The site on this LIM zinc-binding domain-containing protein from Rhabditida posed a problem of mixed chemistry. Its short strands and loops set positive, negative and hydrophobic side chains close together, so a binder had to accommodate all three. No binding was measured; every structure and outcome here came from computational prediction.

Target sequence: MPEMRLPSTSVYEEFINARNEIALDIGYVAANIPKRMECHKCSGILERDEMAVIAPKLGESTGWHPACFTCTTCEQLLVDLTYCVKDDQIYCERHYAELHKPRCAACDEVR

Starting nanobody, numbered sequentially rather than by an antibody scheme: EVQLQASGGGLVQAGGSLRLSCAASGSDFDLISMAWYRQSPGKERELVAKSKYGRTEYADSVKGRFTISNDAAKNTVDLQMNSLKPEDTAVYYCNARVILDDGRRYPGSDVWGQGTQVTVSS

Predicted complex (target, then binder):
Amino acid sequence: MPEMRLPSTSVYEEFINARNEIALDIGYVAANIPKRMECHKCSGILERDEMAVIAPKLGESTGWHPACFTCTTCEQLLVDLTYCVKDDQIYCERHYAELHKPRCAACDEVR
Amino acid sequence: EVQLQASGGGLVQAGGSLRLSCAASGSDFDLISMAWYRQSPGKERELVAKSKYGRTEYADSVKGRFTISNDAAKNTVDLQMNSLKPEDTAVYYCNARVILDDGRRYPGSDVWGQGTQVTVSS
């Protein structure tokens, strides 16, 4: 039988970080997309000769204008193309992690 | 111009199955989504199932019984309808949302097929 260990704070942090890393991915810029598509944020058209950000976890047919590749919560541009996915939406690592924290009435904030 | 060709309707007993099929054809268009809607007499047209870039969506009343599937190479969408109930009786419409080569800048145009009657007898 495996030896049981009492969890520490760092063990909890490593578990949370590992879950975030499963959701984490890196997008890429495509200079030429094979067919026109609808931008996943603004619903405007991405033309074949237009630069698009592609998010592989959402599929090769899901794309954004570069200026639209933003966290769903804070709308800040994901400049390093690093994103997390939940419910077909993209988030920065911070706001993805905050989706999984319980809120309590005593503190009424999320870090 | 884009046209939708739908097939597969008919009469079936409750508990039975039907498969609807719809194909989009035309020159120089790109698909955003394909969907099935239905309309019963005296009611509004309602979404039944939608496929958008591989992501699927279903009306609550058909979840677990109906399955939408698409073939992007053929621009087709099928609706497999299992465990049919009399309340599924309706005219079923295929819809596609497309990008046309006509200079429009907004998020695509809707194209509708002719309705096909599905009748589920008790």

In the starting model, the binder's CDR1 aspartates faced target Arg36, CDR2 reached target Glu38, Ser61, Thr62 and Asp88, and CDR3 lay against target Arg36, Met37, Ser43 and Ile45. All replacements were made in the binder, each step starting from the running best.

## Step 1: L100T and Y106Q

Consider L100T with Y106Q in CDR3, a pair predicted to improve binding. Both swapped a largely hydrophobic side chain for a polar one. Binder positions 99 and 100 lost their backbone hydrogen bonds to target Arg36, while Gln106, like the tyrosine, only grazed target Ile45. These contacts did not explain the gain. The variant became the running best.

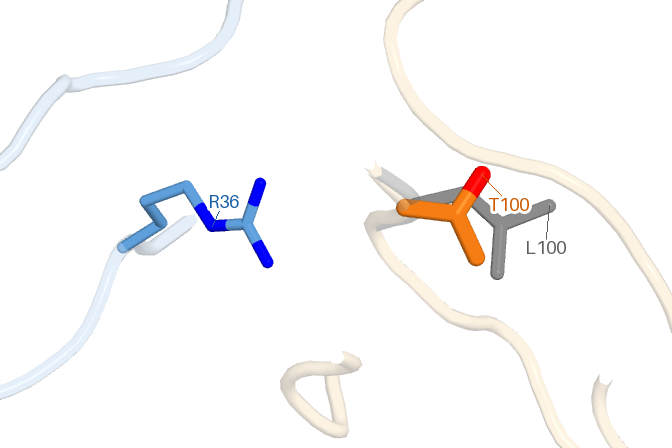
L100T beside target Arg36, with the old side chain gray, the new one orange and target residues blue. Dashes in these pictures mark polar contacts in a single prediction; a bond that most other predictions lack is treated as absent in the text.

## Step 2: D30L and I99S

What D30L and I99S did to predicted binding was weaken it greatly. In CDR1, Asp30 had formed salt bridges with target Arg36 and Arg48; in CDR3, Ile99 had rested against target Arg36, Met37 and Ile45. No reliable pose emerged. Losing either the charge or the hydrophobic bulk could have been responsible.

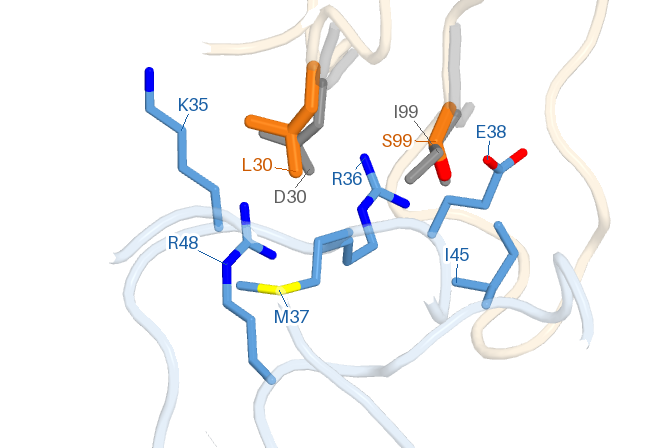
D30L and I99S laid onto the earlier pose, around target Lys35, Arg36, Met37, Ile45 and Arg48.

## Step 3: D28E and I32Y

With D28E and I32Y in CDR1, the modelled interaction suffered badly. Asp28 had paired with target Arg36, and Ile32 had leaned on target Glu38. The variant could not be placed with confidence. Glutamate preserved the charge, so its extra length or the bulk of tyrosine may have spoiled the fit.

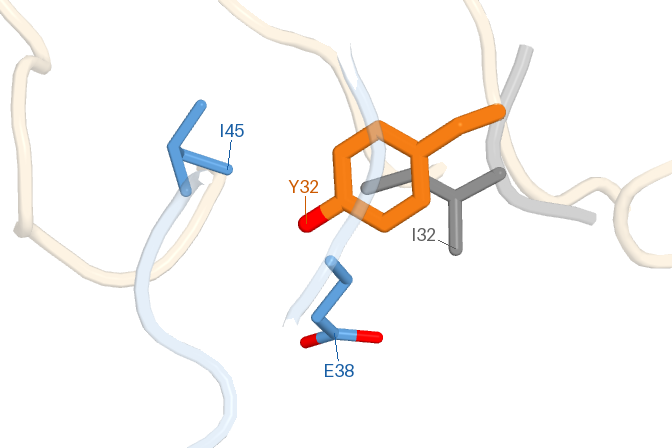
I32Y near target Glu38 and Ile45.

## Step 4: D30E and Y53T

Following D30E and Y53T, the binder was expected to hold the target far less tightly. Asp30 had hydrogen-bonded to the backbone of target Arg36, and CDR2's Tyr53 to that of Glu38 while contacting Met37 and Ser61. The pose became uncertain, perhaps because glutamate overreached or threonine fell short.

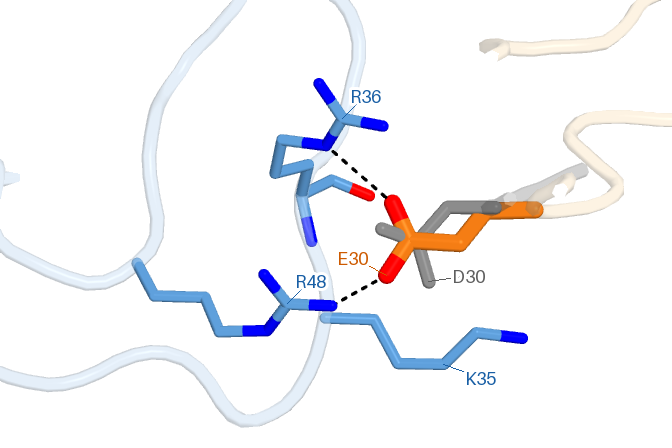
D30E near target Lys35, Arg36 and Arg48.

## Step 5: D30T and I32P

In simulations, the D30T and I32P variant was predicted to bind much less favorably than the running best. Pro32 still met target Glu38, but Thr30 kept none of the aspartate's contacts steadily. The pose shifted, and Asp28 lost its bonds to target Arg36. New contacts, including binder Tyr53 against target His40, apparently could not compensate for CDR1 releasing the basic patch.

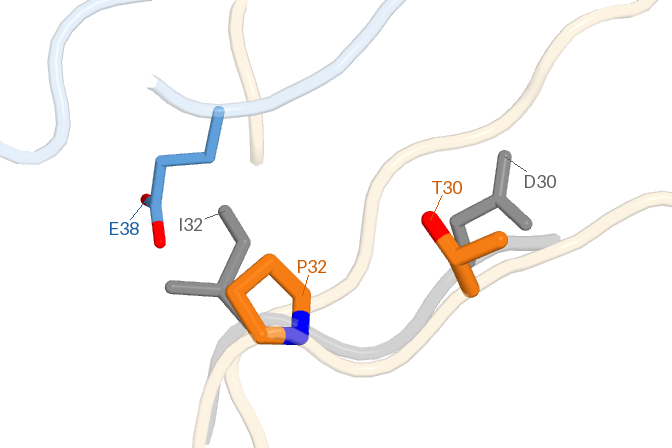
D30T and I32P near target Glu38, with the old binder laid onto the new pose.

## Step 6: P107W and G108V

Relative to the running best, P107W and G108V sharply weakened the predicted association. Both CDR3 positions had only brushed the target. Val108 now settled against target Ile45, and binder Gln106 gained hydrogen bonds to target Arg36 and Glu47. However, Asp28 and Asp30 lost their hydrogen bonds to Arg36, suggesting that added bulk in CDR3 came at CDR1's expense.

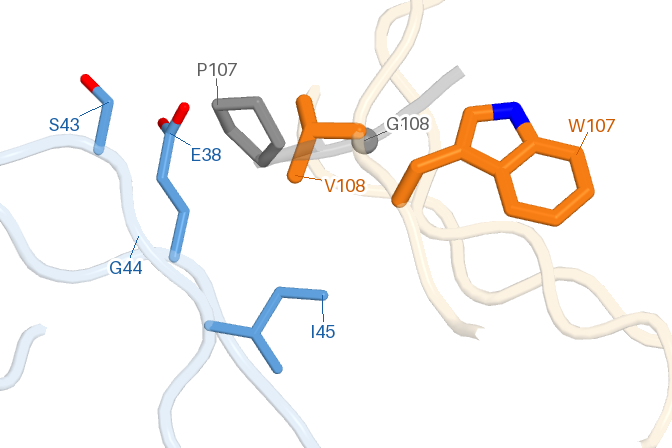
P107W and G108V near target Glu38, Ser43, Gly44 and Ile45.

## Step 7: D28S and R55A

D28S with R55A worsened computed binding considerably. Serine removed a charge facing target Arg36. Alanine removed the long CDR2 side chain that had hydrogen-bonded to target Thr62 and the Leu58 backbone and lain against Asp88. No dependable pose remained, and this step alone could not separate the two losses.

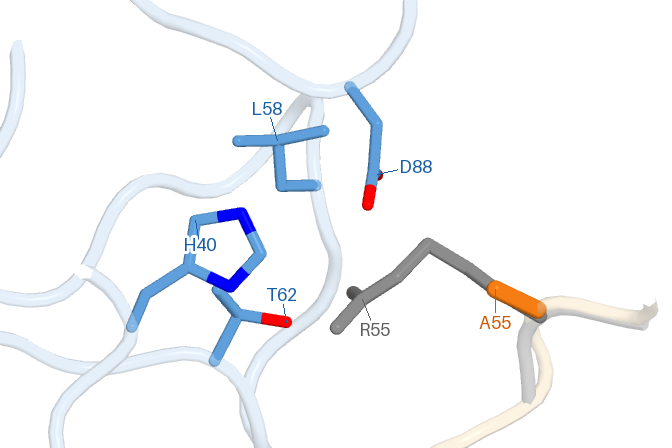
R55A laid onto the earlier pose, near target His40, Leu58, Thr62 and Asp88.

## Step 8: I99Y and P107N

The predicted effect of I99Y and P107N was a large loss of binding. Ile99 had fitted against target Arg36, Met37 and Ile45, whereas Pro107 had only skimmed Ser43 and Ile45. With no trustworthy pose to inspect, an aromatic ring too large for the isoleucine's space was a plausible but unproven cause.

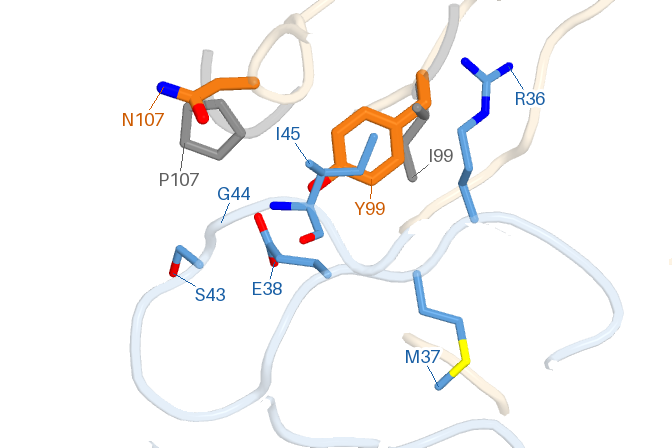
I99Y and P107N near target Arg36, Met37, Ser43 and Ile45.

## Step 9: D28S and P107G

With D28S and P107G, the modelled interaction benefited. Ser28 gave up the salt bridge to target Arg36 but kept the backbone hydrogen bond, and Gly107 remained at the fringe of target Ser43 and Ile45. No new contact accounted for the gain. The charge at position 28 seemed dispensable, making R55A the likelier culprit in step 7. Both replacements were carried forward.

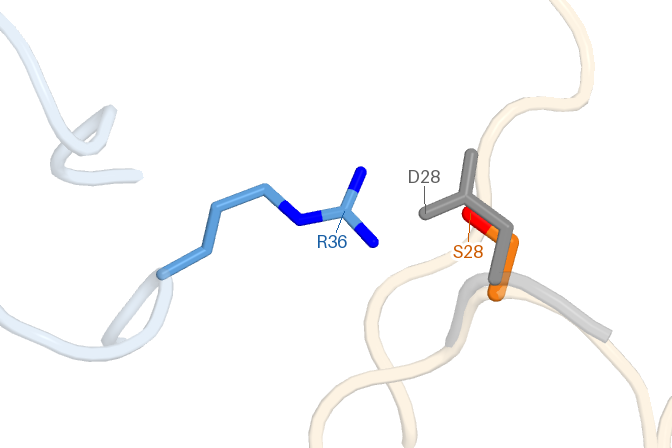
D28S beside target Arg36.

## Step 10: I32G and Y53Q

After I32G and Y53Q, the binder was predicted to grip far less tightly. Gly32 lost contact with target Glu38, and Gln53 retained target Ser61 but not the hydrogen bond to the Glu38 backbone. Binder Lys52 lost its salt bridge to Glu38, and Asp30 also loosened. Binder Arg97 and Gly108 gained contacts with Glu38, which seemed poor substitutes for the original arrangement.

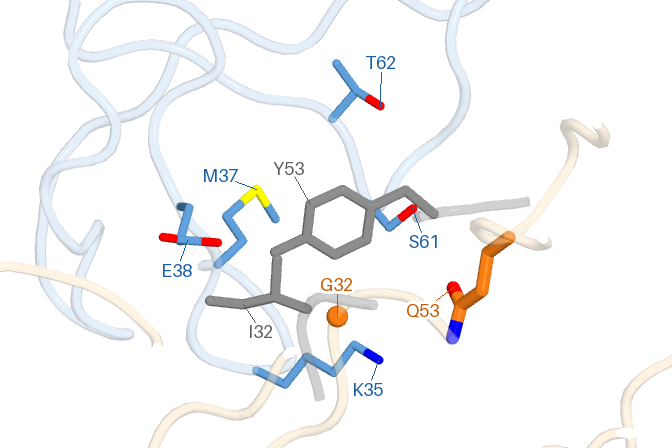
I32G and Y53Q near target Met37, Glu38, Ser61 and Thr62.

## Step 11: S28N and G107Q

In complex with the target, the S28N and G107Q variant was predicted to bind more favorably than the running best. Asn28 preserved the backbone hydrogen bond to target Arg36, and Gln107 made firm contact with target Ser43, although binder Arg55 lost a salt bridge to target Asp88. A long polar side chain may have suited the serine, but neither replacement was tested alone. This became the running best.

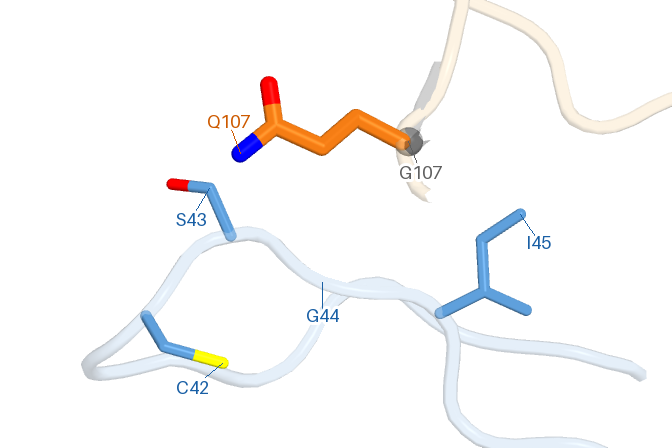
G107Q near target Cys42, Ser43, Gly44 and Ile45.

## Step 12: T100V and G108A

Against the running best, T100V and G108A greatly weakened the computed association. Thr100 by now had a backbone hydrogen bond to target Arg36, which the similarly shaped valine lost. Ala108 only brushed target Glu38 and Ile45, and Gln107 slipped off target Ser43, though Arg55 regained its salt bridge. Losing a hydroxyl or adding a methyl may have reshaped CDR3.

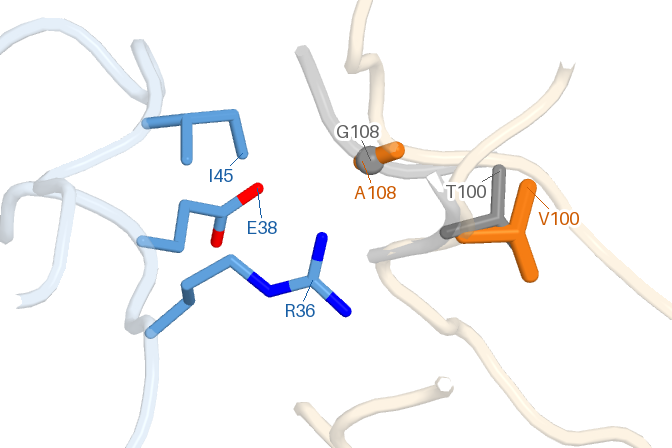
T100V and G108A near target Arg36, Glu38 and Ile45.

## Step 13: D30Y and T100G

Consider D30Y with T100G, which made predicted binding much worse. Both original residues had hydrogen-bonded to target Arg36, with Asp30 adding a salt bridge. The model found no convincing pose. Tyrosine could not supply that charge, and glycine may have left CDR3 too flexible.

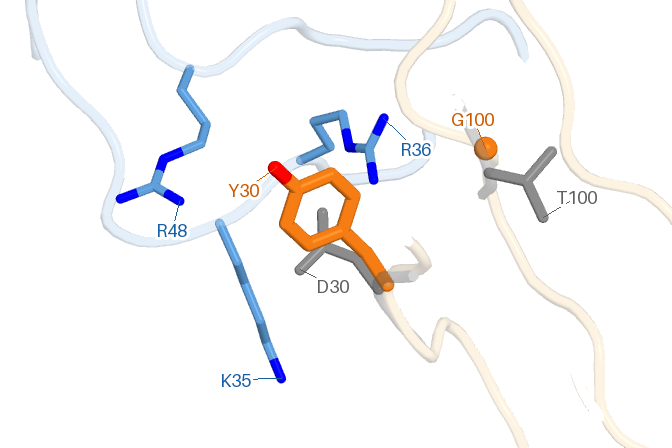
D30Y and T100G laid onto the earlier pose, near target Lys35, Arg36 and Arg48.

## Step 14: I32K and Y53H

What I32K and Y53H did to modelled binding was reduce it steeply. Ile32 and Tyr53 had both engaged target Glu38, and the variant's position was unresolved. Lysine might have paired with that glutamate, but binder Lys52 and Arg97 already served that role. Histidine may also have lacked the tyrosine's reach.

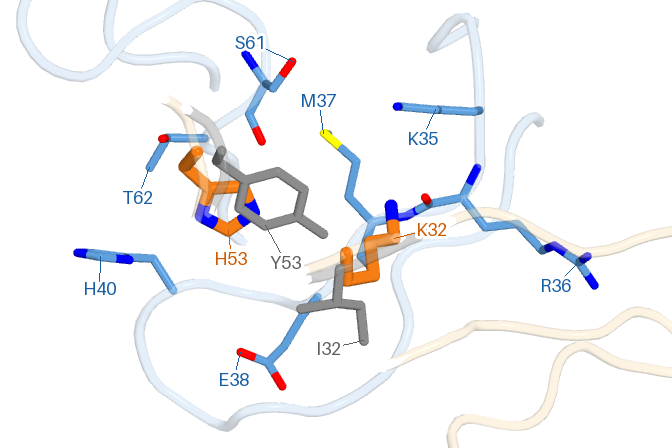
I32K and Y53H laid onto the earlier pose, near target Arg36, Met37, Glu38 and Ser61.

## Step 15: L31F and Y53L

Under L31F and Y53L, the predicted interaction suffered heavily, leaving no credible pose. Leu31 in CDR1 had made no lasting target contact, so suspicion fell on position 53, where leucine lacked the ring and hydroxyl that had met target Met37, Glu38 and Ser61. Phe31 could still have distorted its loop.

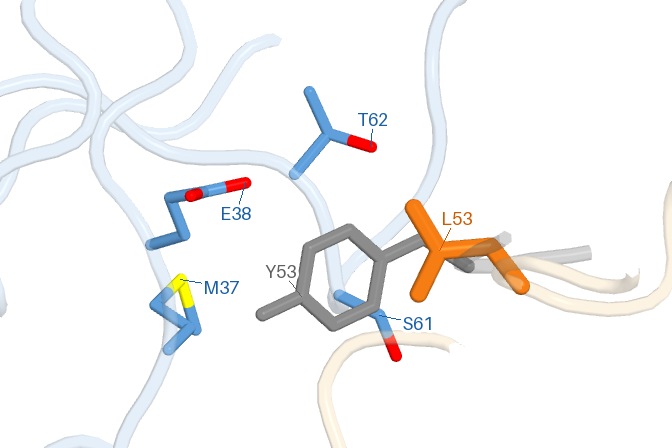
Y53L near target Met37, Glu38, Ser61 and Thr62.

## Step 16: R97K and I99L

Following R97K and I99L in CDR3, the binder was expected to bind far less tightly. Arg97 had formed a salt bridge with target Glu38, beside Ile99's contacts with Arg36, Met37 and Ile45. Charge and hydrophobicity were conserved, yet no secure pose appeared, suggesting that exact shape mattered at one or both positions.

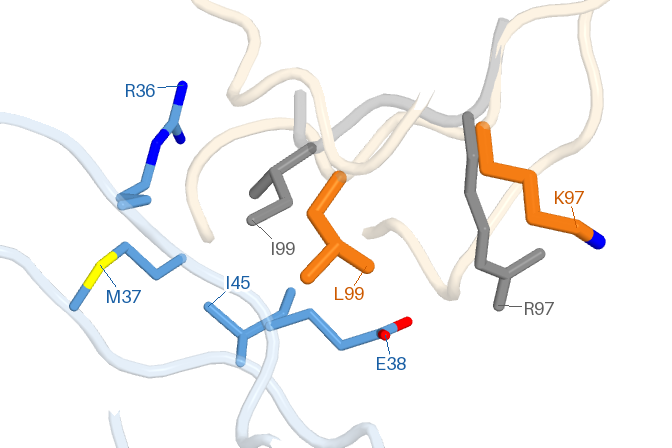
R97K and I99L laid onto the earlier pose, near target Arg36, Met37, Glu38 and Ile45.

## The resulting design

The overall best came from step 11 and differed from the start by D28N, L100T, Y106Q and P107Q. Its predicted binding was far better than the start's, with moderate confidence in the interface.

Final sequence: EVQLQASGGGLVQAGGSLRLSCAASGSNFDLISMAWYRQSPGKERELVAKSKYGRTEYADSVKGRFTISNDAAKNTVDLQMNSLKPEDTAVYYCNARVITDDGRRQQGSDVWGQGTQVTVSS

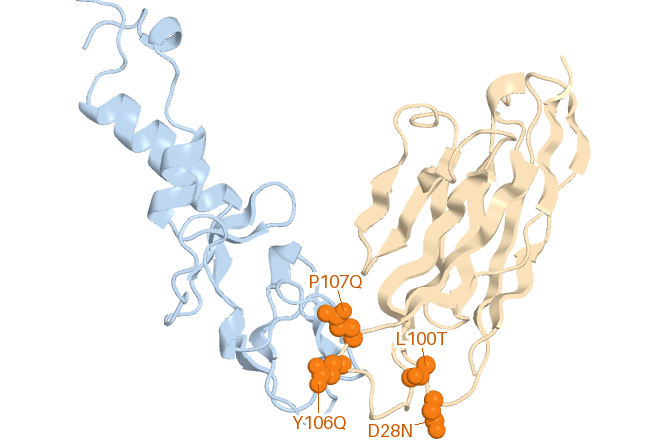
The whole final complex, with the target pale blue, the binder pale orange and side chains that differ from the start as orange spheres.

## What the target wanted

The predictions favored a binder that surrounded target Arg36 and Glu38. Binder Asp30 and Asp101 supplied negative charge to Arg36, supported by backbone hydrogen bonds from Asn28 and Thr100. Lys52 and Arg97 supplied positive charge to Glu38, with the compact, hydrophobic Ile32 alongside. Ile99's branched side chain covered target Met37 and Ile45, Tyr53 offered both a ring and a hydrogen bond, and the long Arg55 reached target Leu58, Thr62 and Asp88.

The room for change lay at the edges, where the models favored neutral polar residues at binder positions 28, 100, 106 and 107. Gln106 ended up pairing its backbone with that of target Ile45, and Gln107 rested on Ser43.

The predictions argued against replacing Asp30, Ile32, Tyr53 or Ile99, even conservatively, and against enlarging Gly108. Arg55 and Arg97 also looked worth keeping, on one step each. Because every step combined two replacements, these preferences remained inferences about individual positions.